# Editing a nanobody against a deazaflavin-dependent oxidoreductase

The target was a deazaflavin-dependent oxidoreductase of the nitroreductase family, from the Terrabacteria group. Its binding site combined helical surfaces with neighbouring loops.

Target sequence, possibly one domain of the protein: MPARTVMRMISGTHELWYRLSGGRIGGRLGHLPILLLTTTGRRSGRRLTTPLVYLPDGENLVIIASNGGSDRHPEWWLNLRSQPAAEVQIGPDTRAVVAHKAEGDERERLWRAVVELYHGYDEYRRMTSREIPVVVLTPKN

Starting nanobody: QVQLQESGGGLVQAGGSLRLSCAVSGIAVAIADLYWYRQAPGKQRELVAIILFLDGPAYADSAKGRFTISRDNTKNTVYLQMDNLKPEDTAVYYCNARIGRVSYWGQGTQVTVSS

This is the structural model for those sequences.
């Protein structure tokens, strides 16, 4: 296939390929693990699914609400602030989780761990002076 | 072989606009972290704009509100739209793409903004 045709297929379908393959397709970028986070829209009630790089931390999962250094938070974080119960898919497994924002020493520890995994987030931080939320997803019993 | 080729630089008067392009071959921009850097004579190279694979764009303070990074996955090309240009934007602009821990650089394109 020409590279252009393959590119068009990839760009429109990450969530679909992730779901259909049980995470074999789209579940990693090199060494970076990717989950699908599904949140409930705070205005619409519609489900929003977002692929995100994550870090395991014991039983918890850690994600970053950088929104590229924008003054605006990403929609999935606004949704989680309104409804912290959410769903994640990691590989073939789907789990219920509850979100909280890491603060203080927890935030600092987790930020360093995430940046060690994915340098791009430190570059985002250097492009803004505002604190970027570190979000912890805890298994729901 | 991965290649990045910048174009679209040149001479422009202050207040003008330029659109830089970075044509990419050998890797897909759709799955890369994408960066624009610049280096003025006698200065250190600085990050101007970034767009991560799974996250939106971010800009240096000097570029916010004036520059826009984007990608076209169909053309496998990265862009930097530069509006309201100032003499201090004069620099060589470099495109950079990263997949995992591997980074690829273009040769750069000169942007010169006259007063």
């Amino acid at each position: 296939m020409p590279a252009r045709t393959v590119m068009r297929m990839i760009s429109g379908t990450h969530e679909l390929w992730y779901r259909l393959s049980g995470g074999r397709i789209g579940g990693r970028l090199g060494h970076l693990p990717i989950l699908l986070l599904t949140t409930t829209g705070r205005r619409s009630g519609r489900r929003l699914t977002t692929p995100l790089v994550y870090l395991p931390d014991g039983e918890n999962l850690v994600i970053i609400a950088s929104n590229g250094g924008s003054d605006r938070h990403p929609e999935w974080w606004l949704n989680l602030r309104s409804q912290p119960a959410a769903e994640v898919q990691i590989g073939p497994d789907t789990r219920a989780v509850v979100a909280h924002k890491a603060e203080g020493d927890e935030r600092e520890r987790l930020w360093r761990a995430v940046v060690e995994l994915y340098h791009g987030y430190d570059e985002y931080r250097r492009m803004t002076s505002r604190e970027i939320p570190v979000v912890v997803l805890t298994p729901k019993n | 072989q991965v290649q990045l080729q910048e174009s679209g630089g040149g001479l422009v008067q202050a207040g003008g606009s330029l659109r830089l392009s970075c044509a990419v071959s050998g890797i897909a921009v759709a799955i890369a972290d994408l960066y624009w850097y610049r280096q003025a004579p006698g200065k250190q190279r600085e990050l101007v704009a970034i767009i991560l694979f799974l996250d939106g764009p971010a800009y240096a303070d000097s570029a916010k509100g004036r520059f826009t990074i984007s990608r076209d996955n169909t053309k496998n090309t990265v862009y930097l739209q530069m509006d309201n240009l100032k003499p201090e934007d004069t620099a060589v602009y470099y495109c950079n793409a990263r997949i995992g821990r591997v980074s690829y650089w273009g040769q750069g394109t000169q942007v010169t903004v006259s007063s």

Residues are numbered sequentially along each chain, not by an antibody scheme. All structures and outcomes here were computed, and none was measured.

The starting nanobody made much of its contact through CDR2, its second complementarity-determining region, which lay against target residues including His14, Ser66, Tyr124 and Met127. CDR1, CDR3 and the framework also touched the target. In each round, a script edited the best nanobody so far, called the parent.

## Round 1: I50L, G56L and R101I

In CDR2, Ile50 rested against target Tyr124 and Met127, and the Gly56 backbone hydrogen-bonded to that tyrosine. In CDR3, Arg101 hydrogen-bonded to target His31. Computed binding went up, and all three edits were carried forward.

Leu50 additionally reached target Glu123, while Leu56 kept the backbone bond and met target Asn67. Ile101 only grazed target His31. Fuller CDR2 packing plausibly outweighed the lost hydrogen bond, although no single edit could be credited.

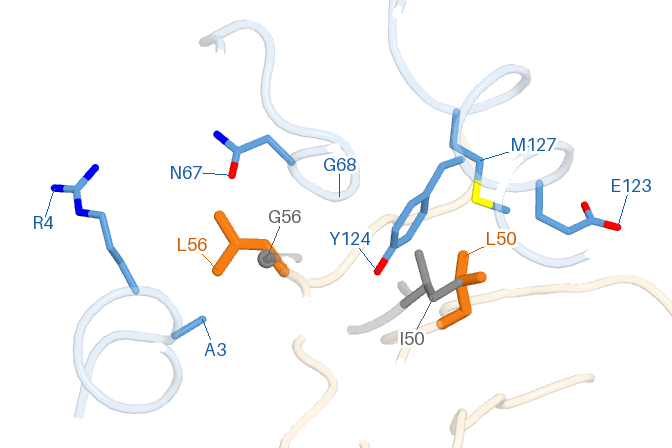
I50L and G56L near target Asn67, Glu123, Tyr124 and Met127, with old side chains gray, new ones orange and target residues blue. Here and below, any dashes link polar atoms that lie close in one sampled model; only those that persist from model to model count as bonds in the text.

## Round 2: L50I and L56G

These reversions replaced the leucines touching target Asn67, Glu123, Tyr124 and Met127. Computed binding went down sharply, and the parent was kept.

Ile50 fell short of target Glu123, and Gly56 only brushed target Gly68 and Tyr124. Nanobody Pro57 also lost a backbone hydrogen bond to target Gly69. Since Ile101 remained, one or both leucines probably accounted for the earlier gain.

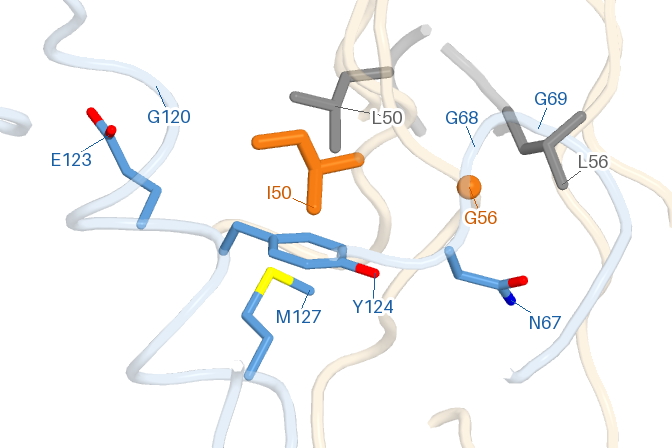
L50I and L56G beside target Asn67, Gly68, Glu123 and Tyr124.

## Round 3: L50D, F53L and G100N

Leu50 lay against the target helix bearing Glu123, and Phe53 of CDR2 contacted target His14, Leu29 and Ile34. Gly100 of CDR3 skimmed target His31. The edits sent computed binding far down and were discarded.

The variant could not be placed reliably on the target. Aspartate may have been repelled by target Glu123, but its effect could not be separated from those of the other edits.

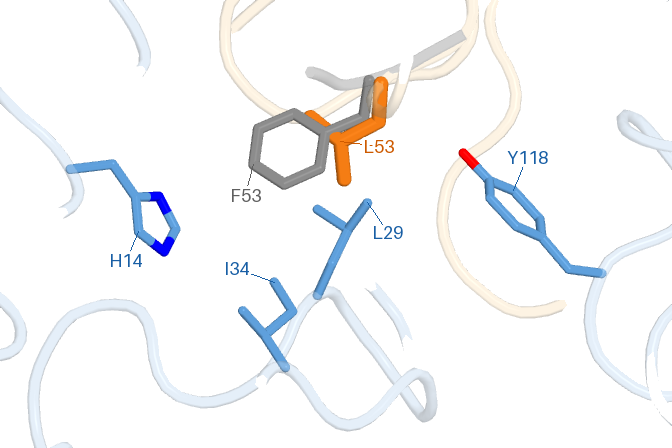
F53L overlaid on the parent's pose, near target His14, Leu29, Ile34 and Tyr118.

## Round 4: I31L, L54I and I101Q

Leu54 of CDR2 sat against target His14 and Pro51. Ile31 of CDR1 and Ile101 made only glancing contact with target Leu29 and His31, respectively. Computed binding went down steeply, leaving the parent in place.

No dependable binding geometry emerged. Leu54 had been the most engaged of these residues, so moving its branch point closer to the backbone was a possible cause.

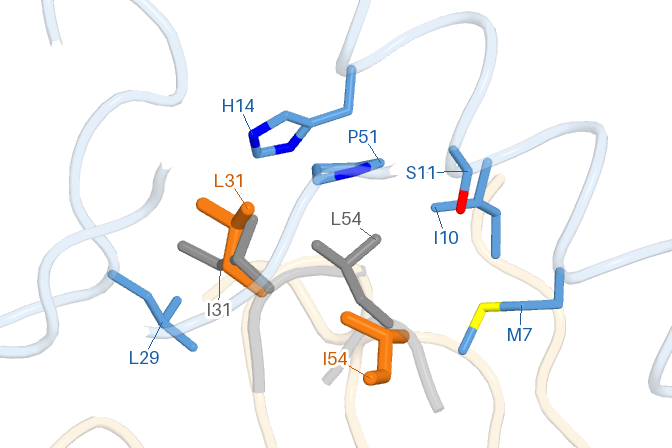
L54I and I31L overlaid on the parent's pose, near target His14, Leu29 and Pro51.

## Round 5: L54R

Arginine replaced the leucine touching target His14 and Pro51. With this edit alone, computed binding went down by a wide margin, and leucine was retained.

Arg54 still met target Pro51 but not His14, and nanobody Leu50 lost contact with target Glu123. A long, charged side chain apparently fitted this partly nonpolar patch poorly.

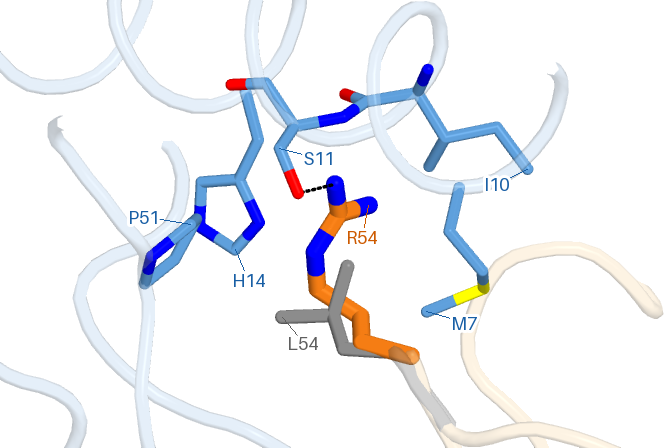
L54R among target Ile10, Ser11, His14 and Pro51.

## Round 6: L54V

Valine replaced the same leucine beside target His14 and Pro51. Computed binding went far down, and the parent stood.

The prediction gave no trustworthy arrangement of the complex. Valine is nonpolar, but it is shorter than leucine and branches at the beta carbon. The position therefore seemed to need a particular reach and shape as well as hydrophobicity.

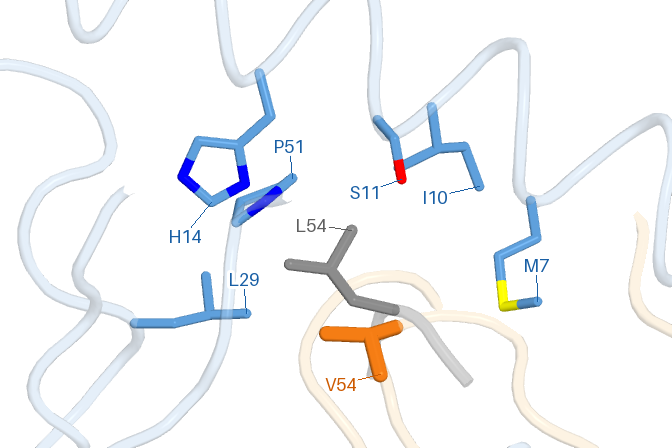
L54V near target Ile10, His14, Leu29 and Pro51.

## Round 7: L52F, A58N and I101V

In CDR2, Leu52 nestled among target Tyr118, Gly120, Tyr121 and Tyr124, and Ala58 met target Gly68, Tyr124 and Met127. Ile101 grazed target His31. Computed binding went down heavily, and none of the edits was kept.

The new contacts could not be established. Both CDR2 edits enlarged closely surrounded side chains, making crowding a reasonable but untested explanation.

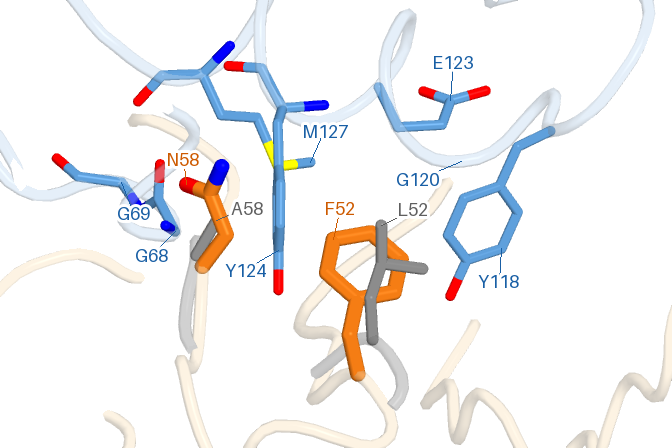
L52F and A58N overlaid on the parent's pose, near target Gly68, Tyr118, Tyr124 and Met127.

## Round 8: L50R

Arginine replaced the leucine lying across target Glu123, Tyr124 and Met127. Computed binding went down sharply, so Leu50 stayed.

The nanobody's placement became uncertain. Although arginine could in principle pair with target Glu123, compact nonpolar contact with the neighbouring tyrosine and methionine appeared to matter more.

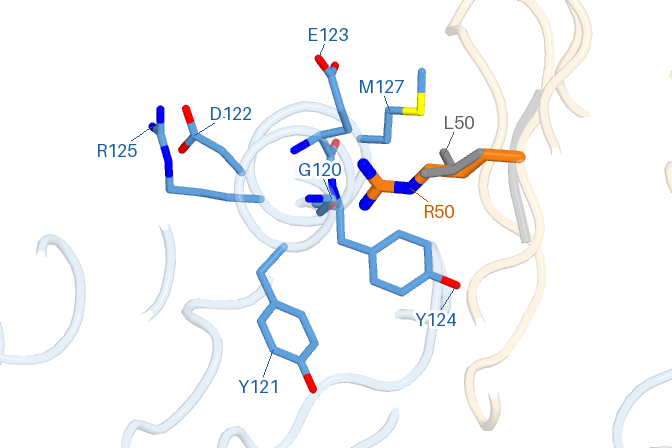
L50R overlaid on the parent's pose, beside target Glu123, Tyr124 and Met127.

## Round 9: L50R, D55N and I99V

Leu50 lay on the same target helix, while Asp55 of CDR2 hydrogen-bonded to target Ser66 and the Gly68 backbone. Ile99 of CDR3 brushed target Gly30. Together the edits drove computed binding far down and were dropped.

No reliable complex was predicted. Because L50R had done similar harm alone, the round revealed little about the other edits.

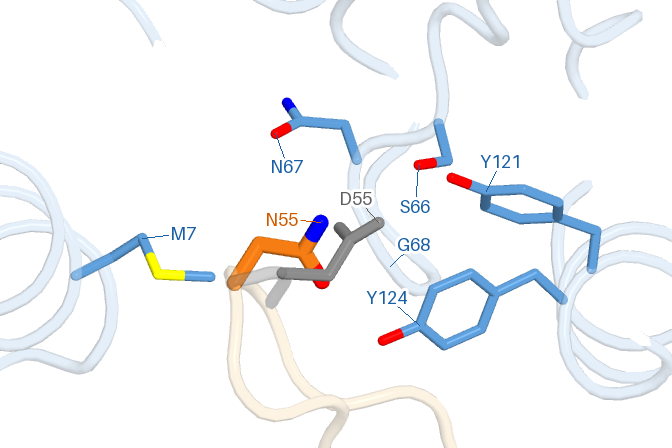
D55N overlaid on the parent's pose, near target Ser66, Gly68 and Tyr124.

## Round 10: D55H and Y59N

Besides bonding to the target's Ser66 loop, Asp55 leaned on target Tyr124. Tyr59 of CDR2 scarcely reached target Met127. Computed binding went down greatly, and the parent was unchanged.

The variant had no well-defined placement. Exchanging a small carboxylate for a bulkier ring may have broken the hydrogen bonds, though Y59N could also have contributed.

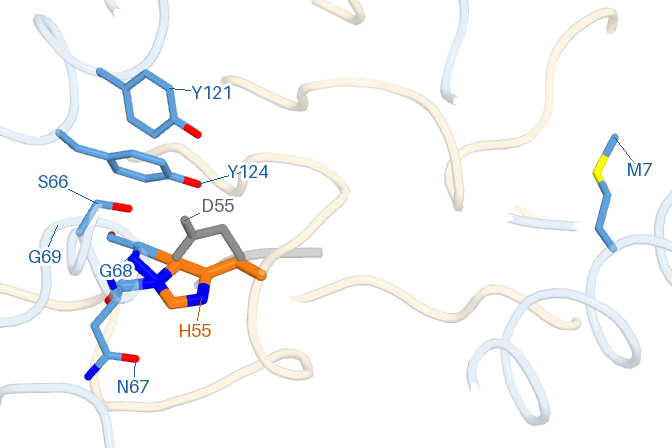
D55H beside target Ser66, Asn67, Gly68 and Tyr124.

## Round 11: L54F and L56G

Leu54 touched target His14 and Pro51, while Leu56 met target Asn67 and bonded through its backbone to target Tyr124. Computed binding went down steeply, and both leucines were retained.

The modelled interface was too uncertain to interpret. Each edit echoed an earlier loss, from replacing Leu54 or restoring Gly56, so either could have been responsible.

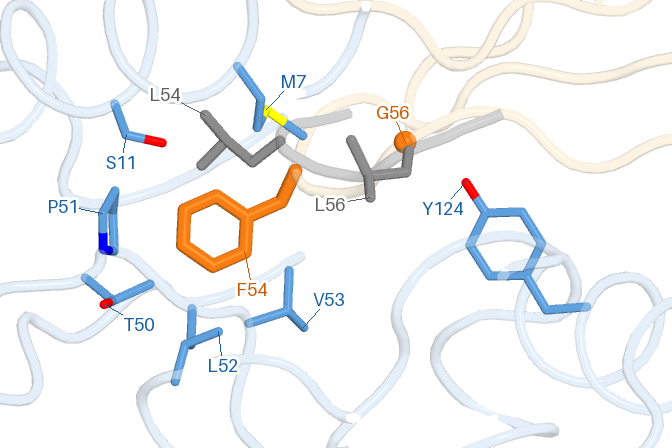
L54F and L56G overlaid on the parent's pose, near target Met7, Ser11, Pro51 and Tyr124.

## Round 12: L56F

Phenylalanine replaced the leucine beside target Asn67 and Tyr124. Computed binding went down, though less severely than in the preceding round, and the edit was set aside.

Phe56 preserved those contacts and reached target Ala3, Arg4 and Met7. However, nanobody Asp55 and Ala58 lost packing against target Ser66 and Gly68, respectively. The ring may have gained its contacts by unseating its neighbours.

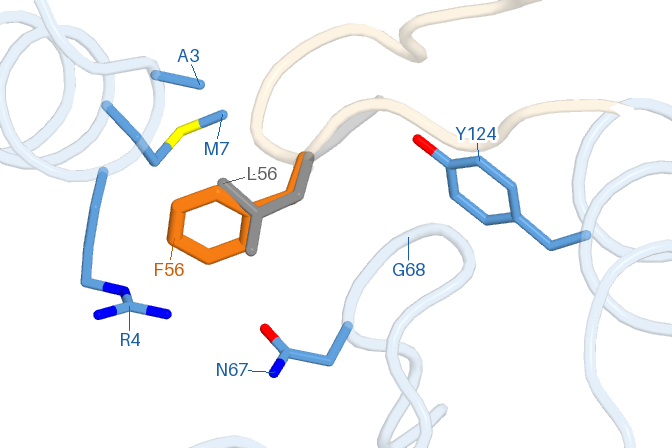
L56F among target Ala3, Arg4, Met7, Asn67 and Tyr124.

## Round 13: I31P

Proline replaced the CDR1 isoleucine that lightly touched target Leu29. Computed binding went up, and this variant became the parent.

Pro31 itself made no lasting contact. Elsewhere, nanobody Leu54 gained target Ile34 and Leu52, and nanobody Arg98 hydrogen-bonded to target His119, while nanobody Asp33 and Leu52 lost touch with target Tyr118. Proline restricts backbone motion and may have helped indirectly by shaping CDR1, but the contacts alone did not explain the gain.

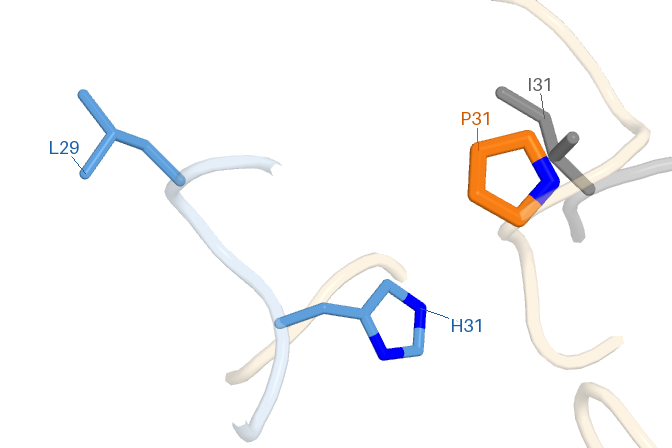
I31P near target Leu29 and His31.

## Round 14: P31Q and I99V

Pro31 had no consistent partner, whereas Ile99 now rested against target Gly30 and His31. With both replaced, computed binding went down, and the parent was kept.

Gln31 only grazed target Leu29, and Val99 retained just a faint contact with target Gly30. Nanobody Leu56 gained target Ala3. A looser CDR1, reduced CDR3 packing or both could have caused the loss.

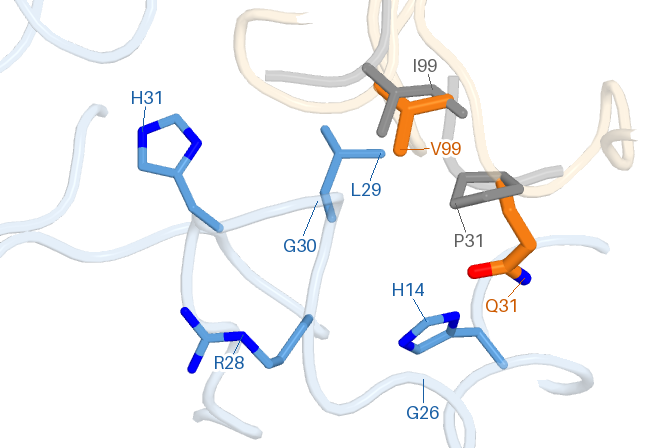
P31Q and I99V near target Leu29, Gly30 and His31.

## Round 15: L54Y, G100V and I101L

In this parent, Leu54 contacted target Ile34, Pro51 and Leu52. In CDR3, Gly100 skimmed target His31 and Leu117, and Ile101 brushed target Glu116. Computed binding went far down, and the edits were discarded.

No convincing placement was found. The result matched every other replacement of Leu54, although the CDR3 edits might have shared responsibility.

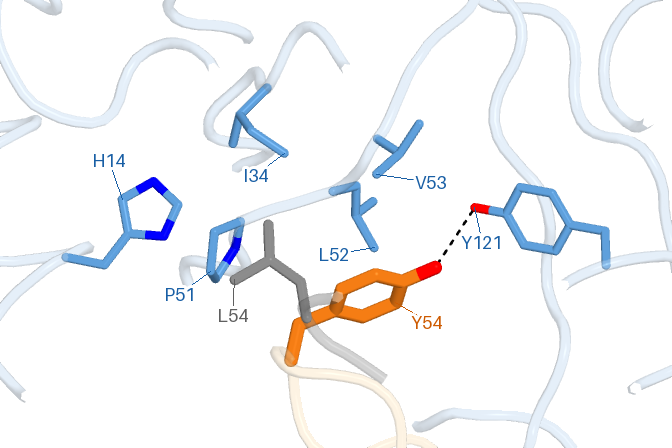
L54Y among target His14, Ile34, Pro51 and Leu52.

## Round 16: A30G and F53Y

Ala30 of CDR1 made no persistent contact, while Phe53 now lay against target Ile34 and Val53. Computed binding went up, and both edits were kept.

Tyr53 settled against target Ile10, His14 and Leu29 and hydrogen-bonded to the histidine. Nanobody Asp33 and Leu52 recovered target Tyr118, while nanobody Leu54 released target Ile34 and Leu52. An aromatic ring with a hydroxyl plausibly suited this mixed polar and nonpolar patch. Gly30 had no stable partner, but an indirect contribution remained possible.

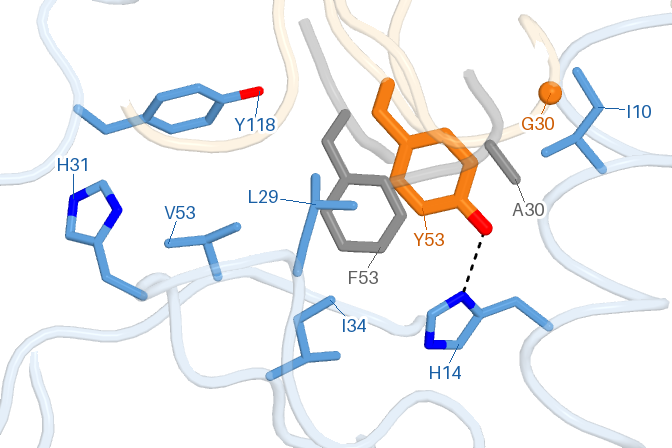
F53Y and A30G with target Ile10, His14, Leu29 and Tyr118.

## The final design

The design from round 16 was the best overall, with computed binding far above that of the start and a confidently predicted interface. It carried A30G, I31P, I50L, F53Y, G56L and R101I.

Final nanobody: QVQLQESGGGLVQAGGSLRLSCAVSGIAVGPADLYWYRQAPGKQRELVALILYLDLPAYADSAKGRFTISRDNTKNTVYLQMDNLKPEDTAVYYCNARIGIVSYWGQGTQVTVSS

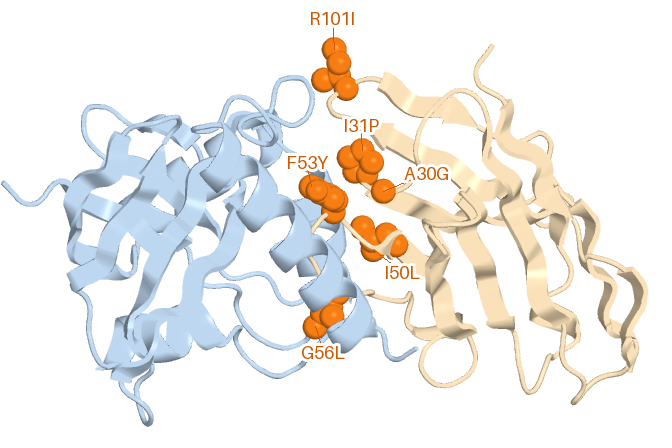
The final complex, with the target pale blue, the nanobody pale orange and side chains that differ from the start as orange spheres.

## What this target wants from a binder

The predictions favored an interface carried by CDR2. Nanobody Leu50, Leu52 and the small Ala58, helped by framework Leu47, gave nonpolar cover to the target helix around Tyr124 and Met127. Nanobody Leu54 finally lay against target Ile10, Ser11, His14 and Pro51, and nanobody Leu56 spanned the target's N-terminal helix and Asn67.

The favored polar contacts joined nanobody Tyr53 to target His14, nanobody Asp55 to target Ser66 and Gly68, and nanobody Asp33 to target Tyr118, although none of these residues was edited in isolation. Away from direct contact, proline was preferred at nanobody position 31.

The clearest things to avoid in the nanobody were arginine at 50, arginine or valine at 54, and phenylalanine at 56. Combined edits also cautioned, less conclusively, against aspartate at 50, other replacements at 54 or 55, glycine at 56 and added bulk at 52 or 58. Overall, the predictions favored leucine-shaped side chains at 50, 52, 54 and 56, interleaved with a hydrogen-bonding aromatic residue at 53 and a small acidic one at 55.